The surface this binder covers is a stretch of β-strands bordered by loops, where aromatic side chains lie among acidic and basic ones. It belongs to a YhcH/YjgK/YiaL family protein from Actinomycetes, and the binder is a helical miniprotein of 80 residues. Every structure and binding effect described here is predicted, and nothing has been measured.

Target sequence: MIIDTLDHRSRYADIPGLAEILDTIMGLGTDVEPGTIELAEEIGAVNIFSYDAADPEVKTQFEAHRRFADVHVVLEGEETIKLAALDALTPATEFDEETDFGLHKGPTTVTVNLQPGWFVVAFPNDAHLPGVWTDGPSRVLKAVGKLRVA

Starting binder: GKTRKELEKELSEEMEKALEEAKKVVEALLKAGDKEAAEKYFKAFASEFHDLIAKFMHAGFDSEEFEKELRELKQRIASN

Co-folded model of the target and the binder:
């Protein structure tokens, strides 16, 4: 996993497609509408969401993906993203190849208060639980890069 | 495989069906005067529904309408 400030993104220039995703996200203002920005097929896409962060006592399962790495950036507001090594968790579902999606349960290993100016990269072995509130209900404008890795 | 439009429709229909069933269960419990049972049912439903939302968002689809419906169902219980 990567947890760093956007100002330090040049540290990760050797990861194919990550710079394009991060540069796309950094070009967004807080007035951006929800939607999808398609990039080159070998790179992926940027999805833009607006939502109320969920109750961490209610949203409790970790997601993982095999074909994409996630790039999480909050444009406005804040949220908590929880992470754990995939092999430290127990599958809650069978992996769905069609949607590239699986759910897992177990203990949190890393907790990040994700605020504007930071980014998190979750690779396929980095199970993640994004979009829960930090200090009670909050509105979030978020960009999620889907970086093709498989 | 499925087109993106077909995938969105399939996932949306699953989520709509789950919400419709949850609304029916909540209304029945509220009619029975059992607000505590409605709250307990809603918490379990909301946990599972966030899992569907997470899959929907990973596929790149806008979940705001479903999140709004979930919030409205919670408010329906709280206002009884």
């Amino acid at each position: 996993m990567i947890i760093d400030t956007l100002d330090h993104r040049s540290r990760y220039a050797d990861i194919p497609g990550l710079a394009e995703i991060l540069d796309t996200i950094m070009g967004l203002g807080t007035d951006v509408e929800p939607g999808t920005i398609e990039l080159a097929e070998e790179i992926g896409a940027v999805n833009i969401f607006s939502y109320d962060a969920a109750d961490p006592e209610v949203k409790t399962q970790f997601e993982a993906h095999r074909r994409f790495a996630d790039v999480h950036v909050v444009l406005e507001g804040e949220e908590t993203i929880k992470l754990a090594a995939l092999d430290a968790l127990t599958p809650a579902t069978e992996f769905d190849e069609e949607t590239d999606f699986g759910l897992h349960k177990g203990p949190t290993t890393v907790t990040v208060n994700l605020q504007p100016g930071w980014f998190v990269v979750a690779f396929p072995n980095d199970a993640h639980l994004p979009g829960v509130w930090t200090d009670g209900p909050s509105r979030v404008l978020k960009a999620v890069g889907k970086l093709r890795v498989a | 495989g499925k087109t993106r439009k077909e995938l969105e429709k399939e996932l949306s229909e699953e989520m709509e069906k789950a919400l419709e069933e949850a609304k029916k269960v909540v209304e029945a419990l509220l009619k029975a005067g059992d607000k505590e049972a409605a709250e307990k049912y809603f918490k379990a439903f909301a946990s599972e529904f966030h899992d569907l939302i997470a899959k929907f968002m990973h596929a790149g689809f806008d979940s705001e309408e479903f999140e709004k419906e979930l919030r409205e169902l919670k408010q329906r219980i709280a206002s009884n």

The binder's second helix runs from the target's V58 loop, past F101, toward F49, while its third helix faces the target's D52 and R139. Each step makes substitutions in the current lead, and position numbers always refer to the binder.

Step 1 is K to R at position 68, a third-helix lysine with no lasting hold on the target. Binding is expected to stay about the same. Arginine finds no partner either, and the starting design remains the lead.

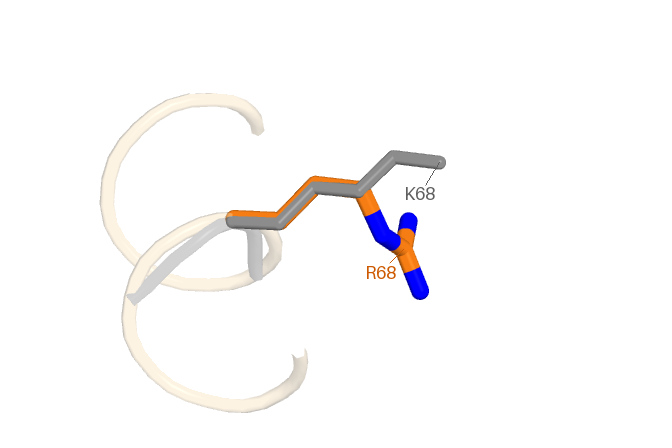
K to R at position 68, with no target residue near enough to draw; close-ups show the old side chain in gray, the new in orange and target residues in blue. Throughout, dashed lines are the polar contacts of just the one model drawn; some don't hold up in repeat predictions, and the text doesn't count them.

Step 2 is H to Y at position 50, where the second-helix histidine rests against the target's A54 and K59. This is expected to help, and it becomes the current lead. Tyrosine keeps those neighbors and also reaches V58, so its larger ring probably covers more of the loop's nonpolar surface.

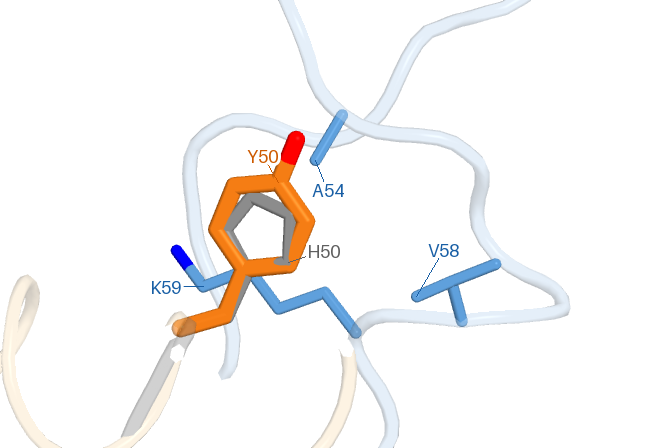
H to Y at position 50, with target A54, V58 and K59.

Step 3 combines M to N at position 57 with E to T at position 67. The methionine lies against target F49 and Y51, while the glutamate only grazes S50, Y51 and D52. The pair is expected to help, and both substitutions carry forward.

Asparagine keeps contact with F49 alone. Threonine settles against Y51 and D52 and hydrogen-bonds to the D52 backbone, and the binder's D62 now meets target P34 and F49. Removing a negative charge beside D52 may contribute, but neither substitution can be credited separately.

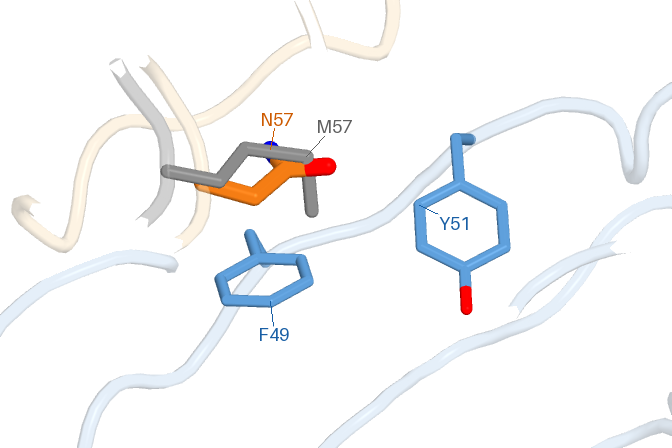
M to N at position 57, with target F49 and Y51.

Step 4 is K to Y at position 55. This second-helix lysine forms a salt bridge with target D96 and leans on T99 and F101. No real change is expected, and the lead stands. Tyrosine retains T99 and F101 but loses the bridge, while the binder's K74 pairs with target D55. The gains and losses may cancel.

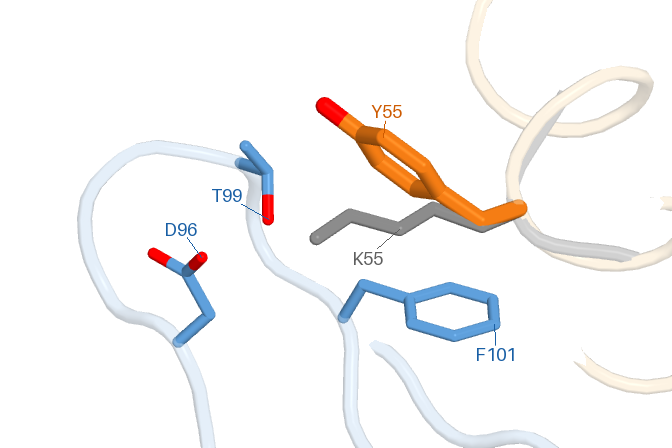
K to Y at position 55, with target D96, T99 and F101.

Step 5 repeats K to Y at position 55 and adds A to G at position 46, an alanine that just brushes target V58. The expected effect is again neutral. Tyrosine behaves as before and glycine stays at the fringe, suggesting that the alanine's methyl group contributes little.

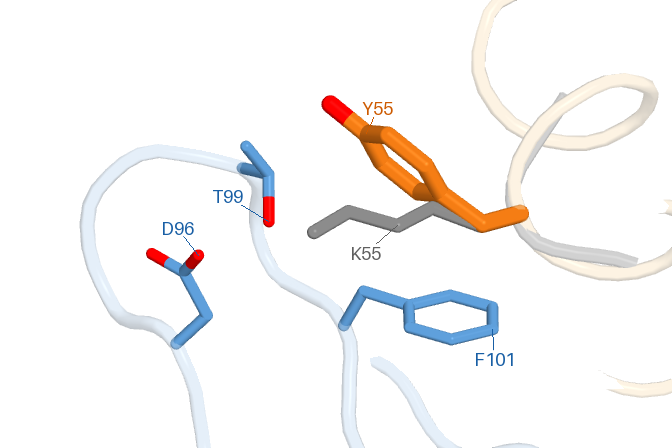
K to Y at position 55, with target D96, T99 and F101.

Step 6 joins K to R at position 68 with R to L at position 71. In the current lead, the lysine skims target D52 and the arginine forms a salt bridge with it. Together they are expected to make little difference and are not kept. Leucine rests on D52, and the new arginine takes over the bridge, though near the target's positive R139. The charge pairing seems simply to have moved.

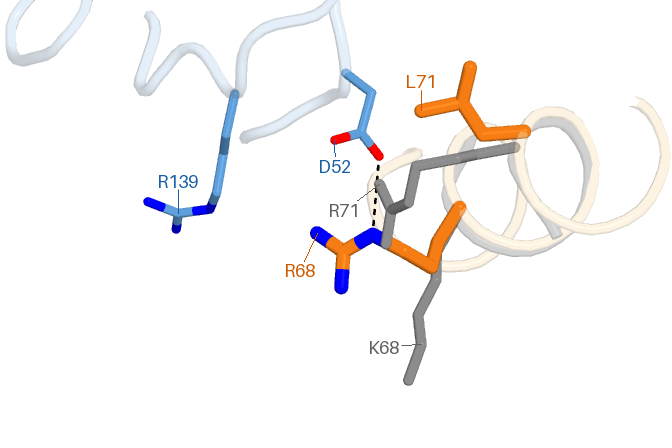
K to R at position 68 and R to L at position 71, with target D52 and R139.

Step 7 is S to Y at position 47. The second-helix serine touches target V58 and hydrogen-bonds to its backbone. The substitution is expected to hurt. Tyrosine leaves V58 and instead touches and hydrogen-bonds to Q61, apparently a poor exchange for a short link to the loop's main chain.

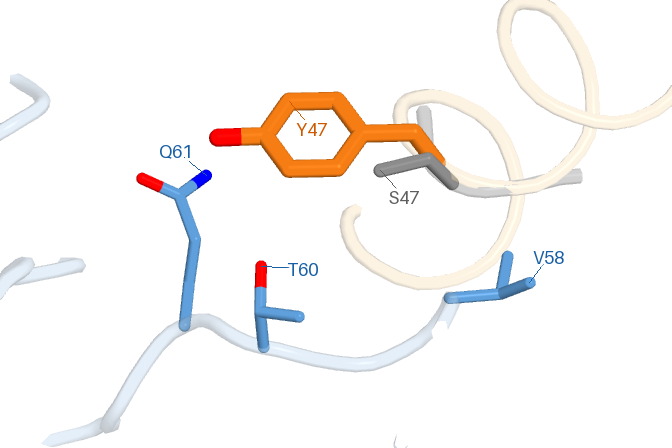
S to Y at position 47, with target V58, T60 and Q61.

Step 8 pairs K to Y at position 55 with K to R at position 68, replacing the lysines by target D96 and D52. Predicted binding holds level. Tyrosine again lies on T99 and F101, and arginine hardly reaches D52, so the combination offers nothing over the lead.

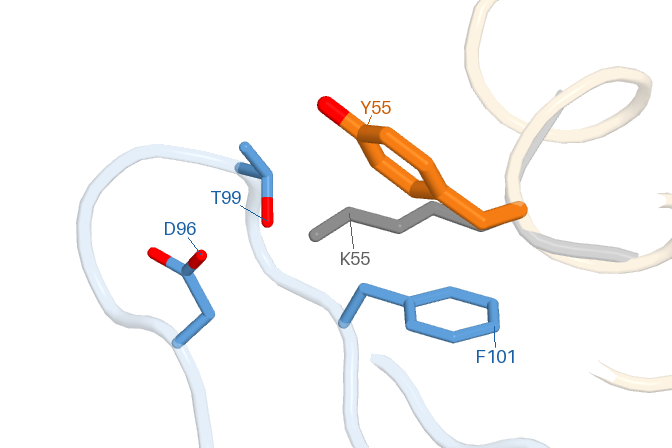
K to Y at position 55, with target D96, T99 and F101.

Step 9 is F to V at position 61, in the loop between the binder's second and third helices. The phenylalanine makes only glancing contact with target F49. This one is expected to hurt. Valine's contact is similarly faint, so the local contacts do not explain the loss. Perhaps the ring supports the shape of the binder's own loop.

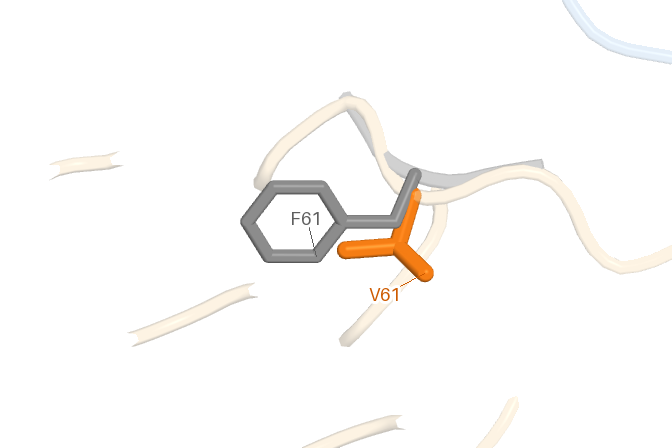
F to V at position 61, with no target residue near enough to draw.

Step 10 makes K to R at position 55 and F to S at position 61, changing the partner of target D96 and the ring near F49. The pair is expected to hurt badly. The binder shifts on the target, arginine retains only F101, and serine has no stable partner. Losing the ring could be responsible, as step 9 suggests, but arginine may share the blame.

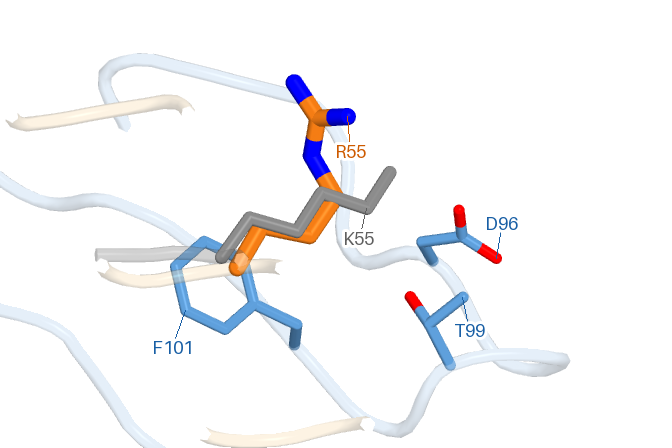
K to R at position 55, with target D96, T99 and F101.

Step 11 is K to Y at position 2, near the binder's N terminus, where the lysine has a backbone hydrogen bond with target E98. The expected effect is negligible, and the lead is unchanged. Tyrosine makes no persistent contact, which suggests that this link is dispensable.

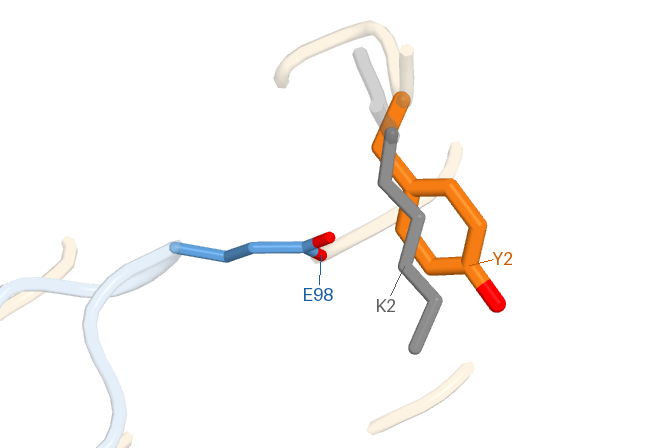
K to Y at position 2, with target E98.

Step 12 combines H to T at position 58 with E to R at position 64. The histidine nestles among target H65, F101 and K146, hydrogen-bonding to H65, K146 and the backbone of T99 and D100. The glutamate has a salt bridge with R139 and a main-chain hydrogen bond with S50. These substitutions are expected to hurt.

Threonine still touches H65 and F101, but trades the histidine's network for a bond to E63. Arginine keeps the S50 link while placing positive charge beside R139. Either change could account for the loss.

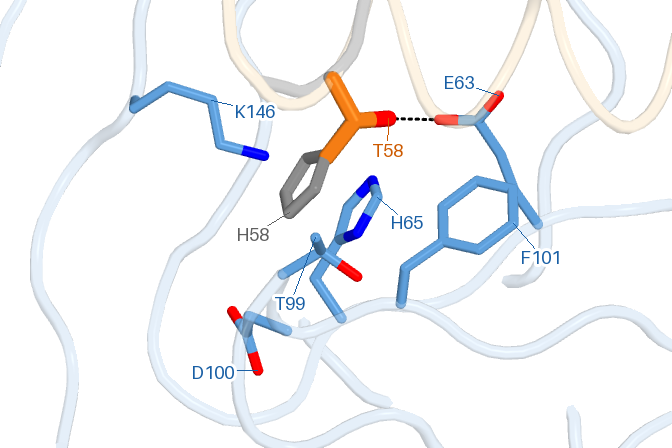
H to T at position 58, with target E63, H65, T99, D100, F101 and K146.

Step 13 is S to L at position 47, again replacing the serine bonded to the target's V58 backbone. It is expected to hurt. Leucine touches V58, but its side chain cannot hydrogen-bond. Since tyrosine also lost that bond, a small polar residue seems to suit this spot.

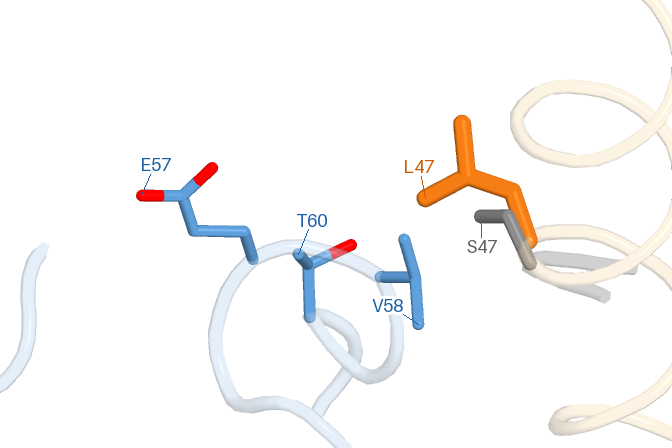
S to L at position 47, with target E57, V58 and T60.

Step 14 brings together S to A at position 63 and K to R at position 68. The loop serine hydrogen-bonds to the backbone of target S50, and the lysine sits at the edge of D52. The combination is expected to hurt. Neither new residue holds the target, and the binder's D62 slips away from P34 and F49. Arginine at 68 was neutral in earlier steps, making the missing hydroxyl the likelier cause.

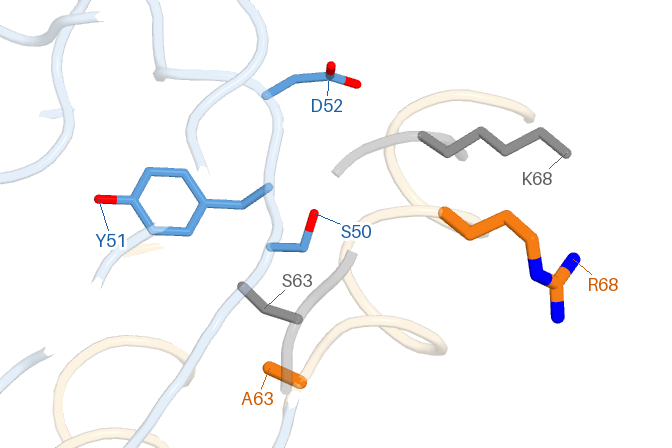
S to A at position 63 and K to R at position 68, with target S50, Y51 and D52.

Step 15 tries A to S at position 46, on the fringe of target V58, with N to R at position 57, which touches F49. Little change is expected, and neither is kept. Serine remains peripheral. Arginine spans F49 and Y51 but approaches the target's positive K59, and the binder's D62 loses P34 and F49, possibly offsetting the extra reach.

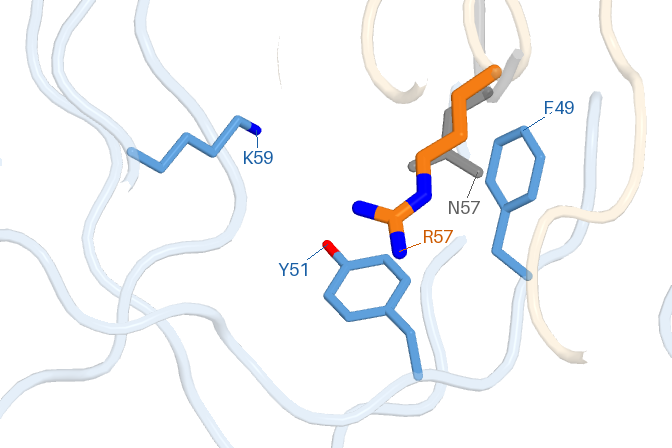
N to R at position 57, with target F49, Y51 and K59.

Step 16 is Y to S at position 50 plus F to M at position 61, replacing the ring over target A54, V58 and K59 and the one near F49. This is expected to hurt a great deal. The binder sits differently, serine touches only K59, and methionine finds no firm contact. Both rings may matter, though their shares cannot be separated.

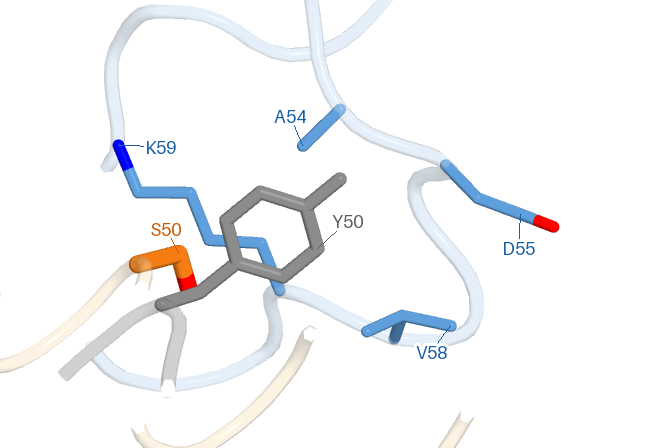
Y to S at position 50, with target A54, D55, V58 and K59.

Step 17 couples A to L at position 46, beside target V58, with K to Q at position 55, the partner of D96, T99 and F101. The pair is expected to hurt. Leucine presses against V58, and glutamine keeps T99 and F101 while hydrogen-bonding to D96 and T99. The binder's D62 again loses P34 and F49. The lost salt bridge is a weak explanation by itself, since tyrosine gave it up at no net cost. Crowding by leucine is possible but unproven.

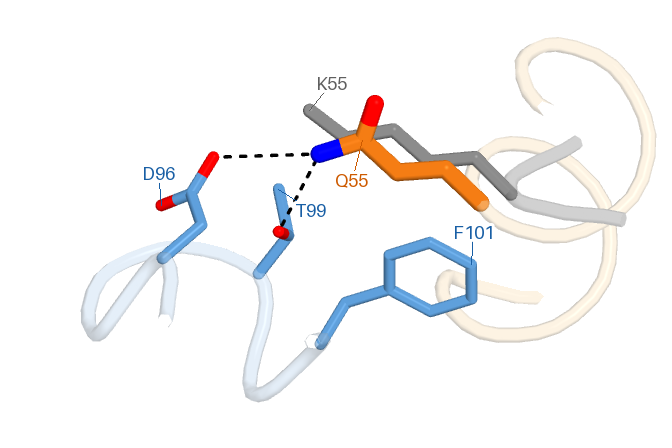
K to Q at position 55, with target D96, T99 and F101.

The best design overall is the lead from step 3, carrying H to Y at position 50, M to N at position 57 and E to T at position 67. It is expected to bind better than the start, and its interface is modelled with confidence.

Final binder: GKTRKELEKELSEEMEKALEEAKKVVEALLKAGDKEAAEKYFKAFASEFYDLIAKFNHAGFDSEEFTKELRELKQRIASN

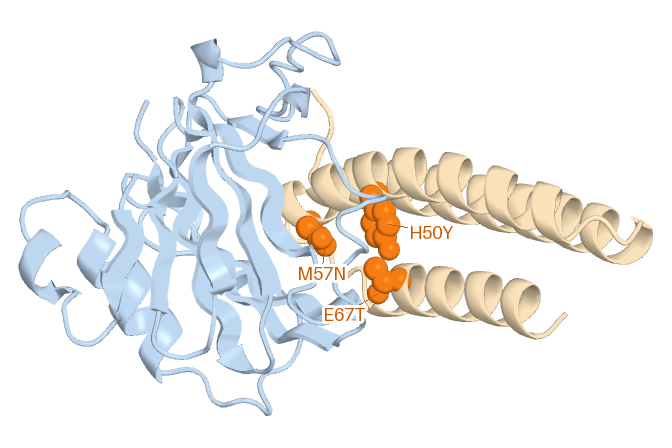
The final complex, with the target in pale blue, the binder in pale orange and side chains that differ from the start as orange spheres.

For this target, the predictions favor a broad aromatic ring at binder position 50, over the target's A54, V58 and K59. They favor serines at 47 and 63, within hydrogen-bonding reach of the target backbone at V58 and S50, and phenylalanine at 61 despite its slight contact. On evidence from paired substitutions, they also favor N57 with T67 along the target's F49 to D52 strand, histidine at 58 among the target's H65, F101 and K146, and an acid at 64 opposite R139.

Position 55 accepts lysine or tyrosine against the target's T99 and F101, a positive partner for D52 can apparently come from 68 or 71, and position 2 tolerates tyrosine. The predictions argue against bulk at 47 and against giving up the ring at 61, and more tentatively against a large residue at 46 or a positive charge at 64.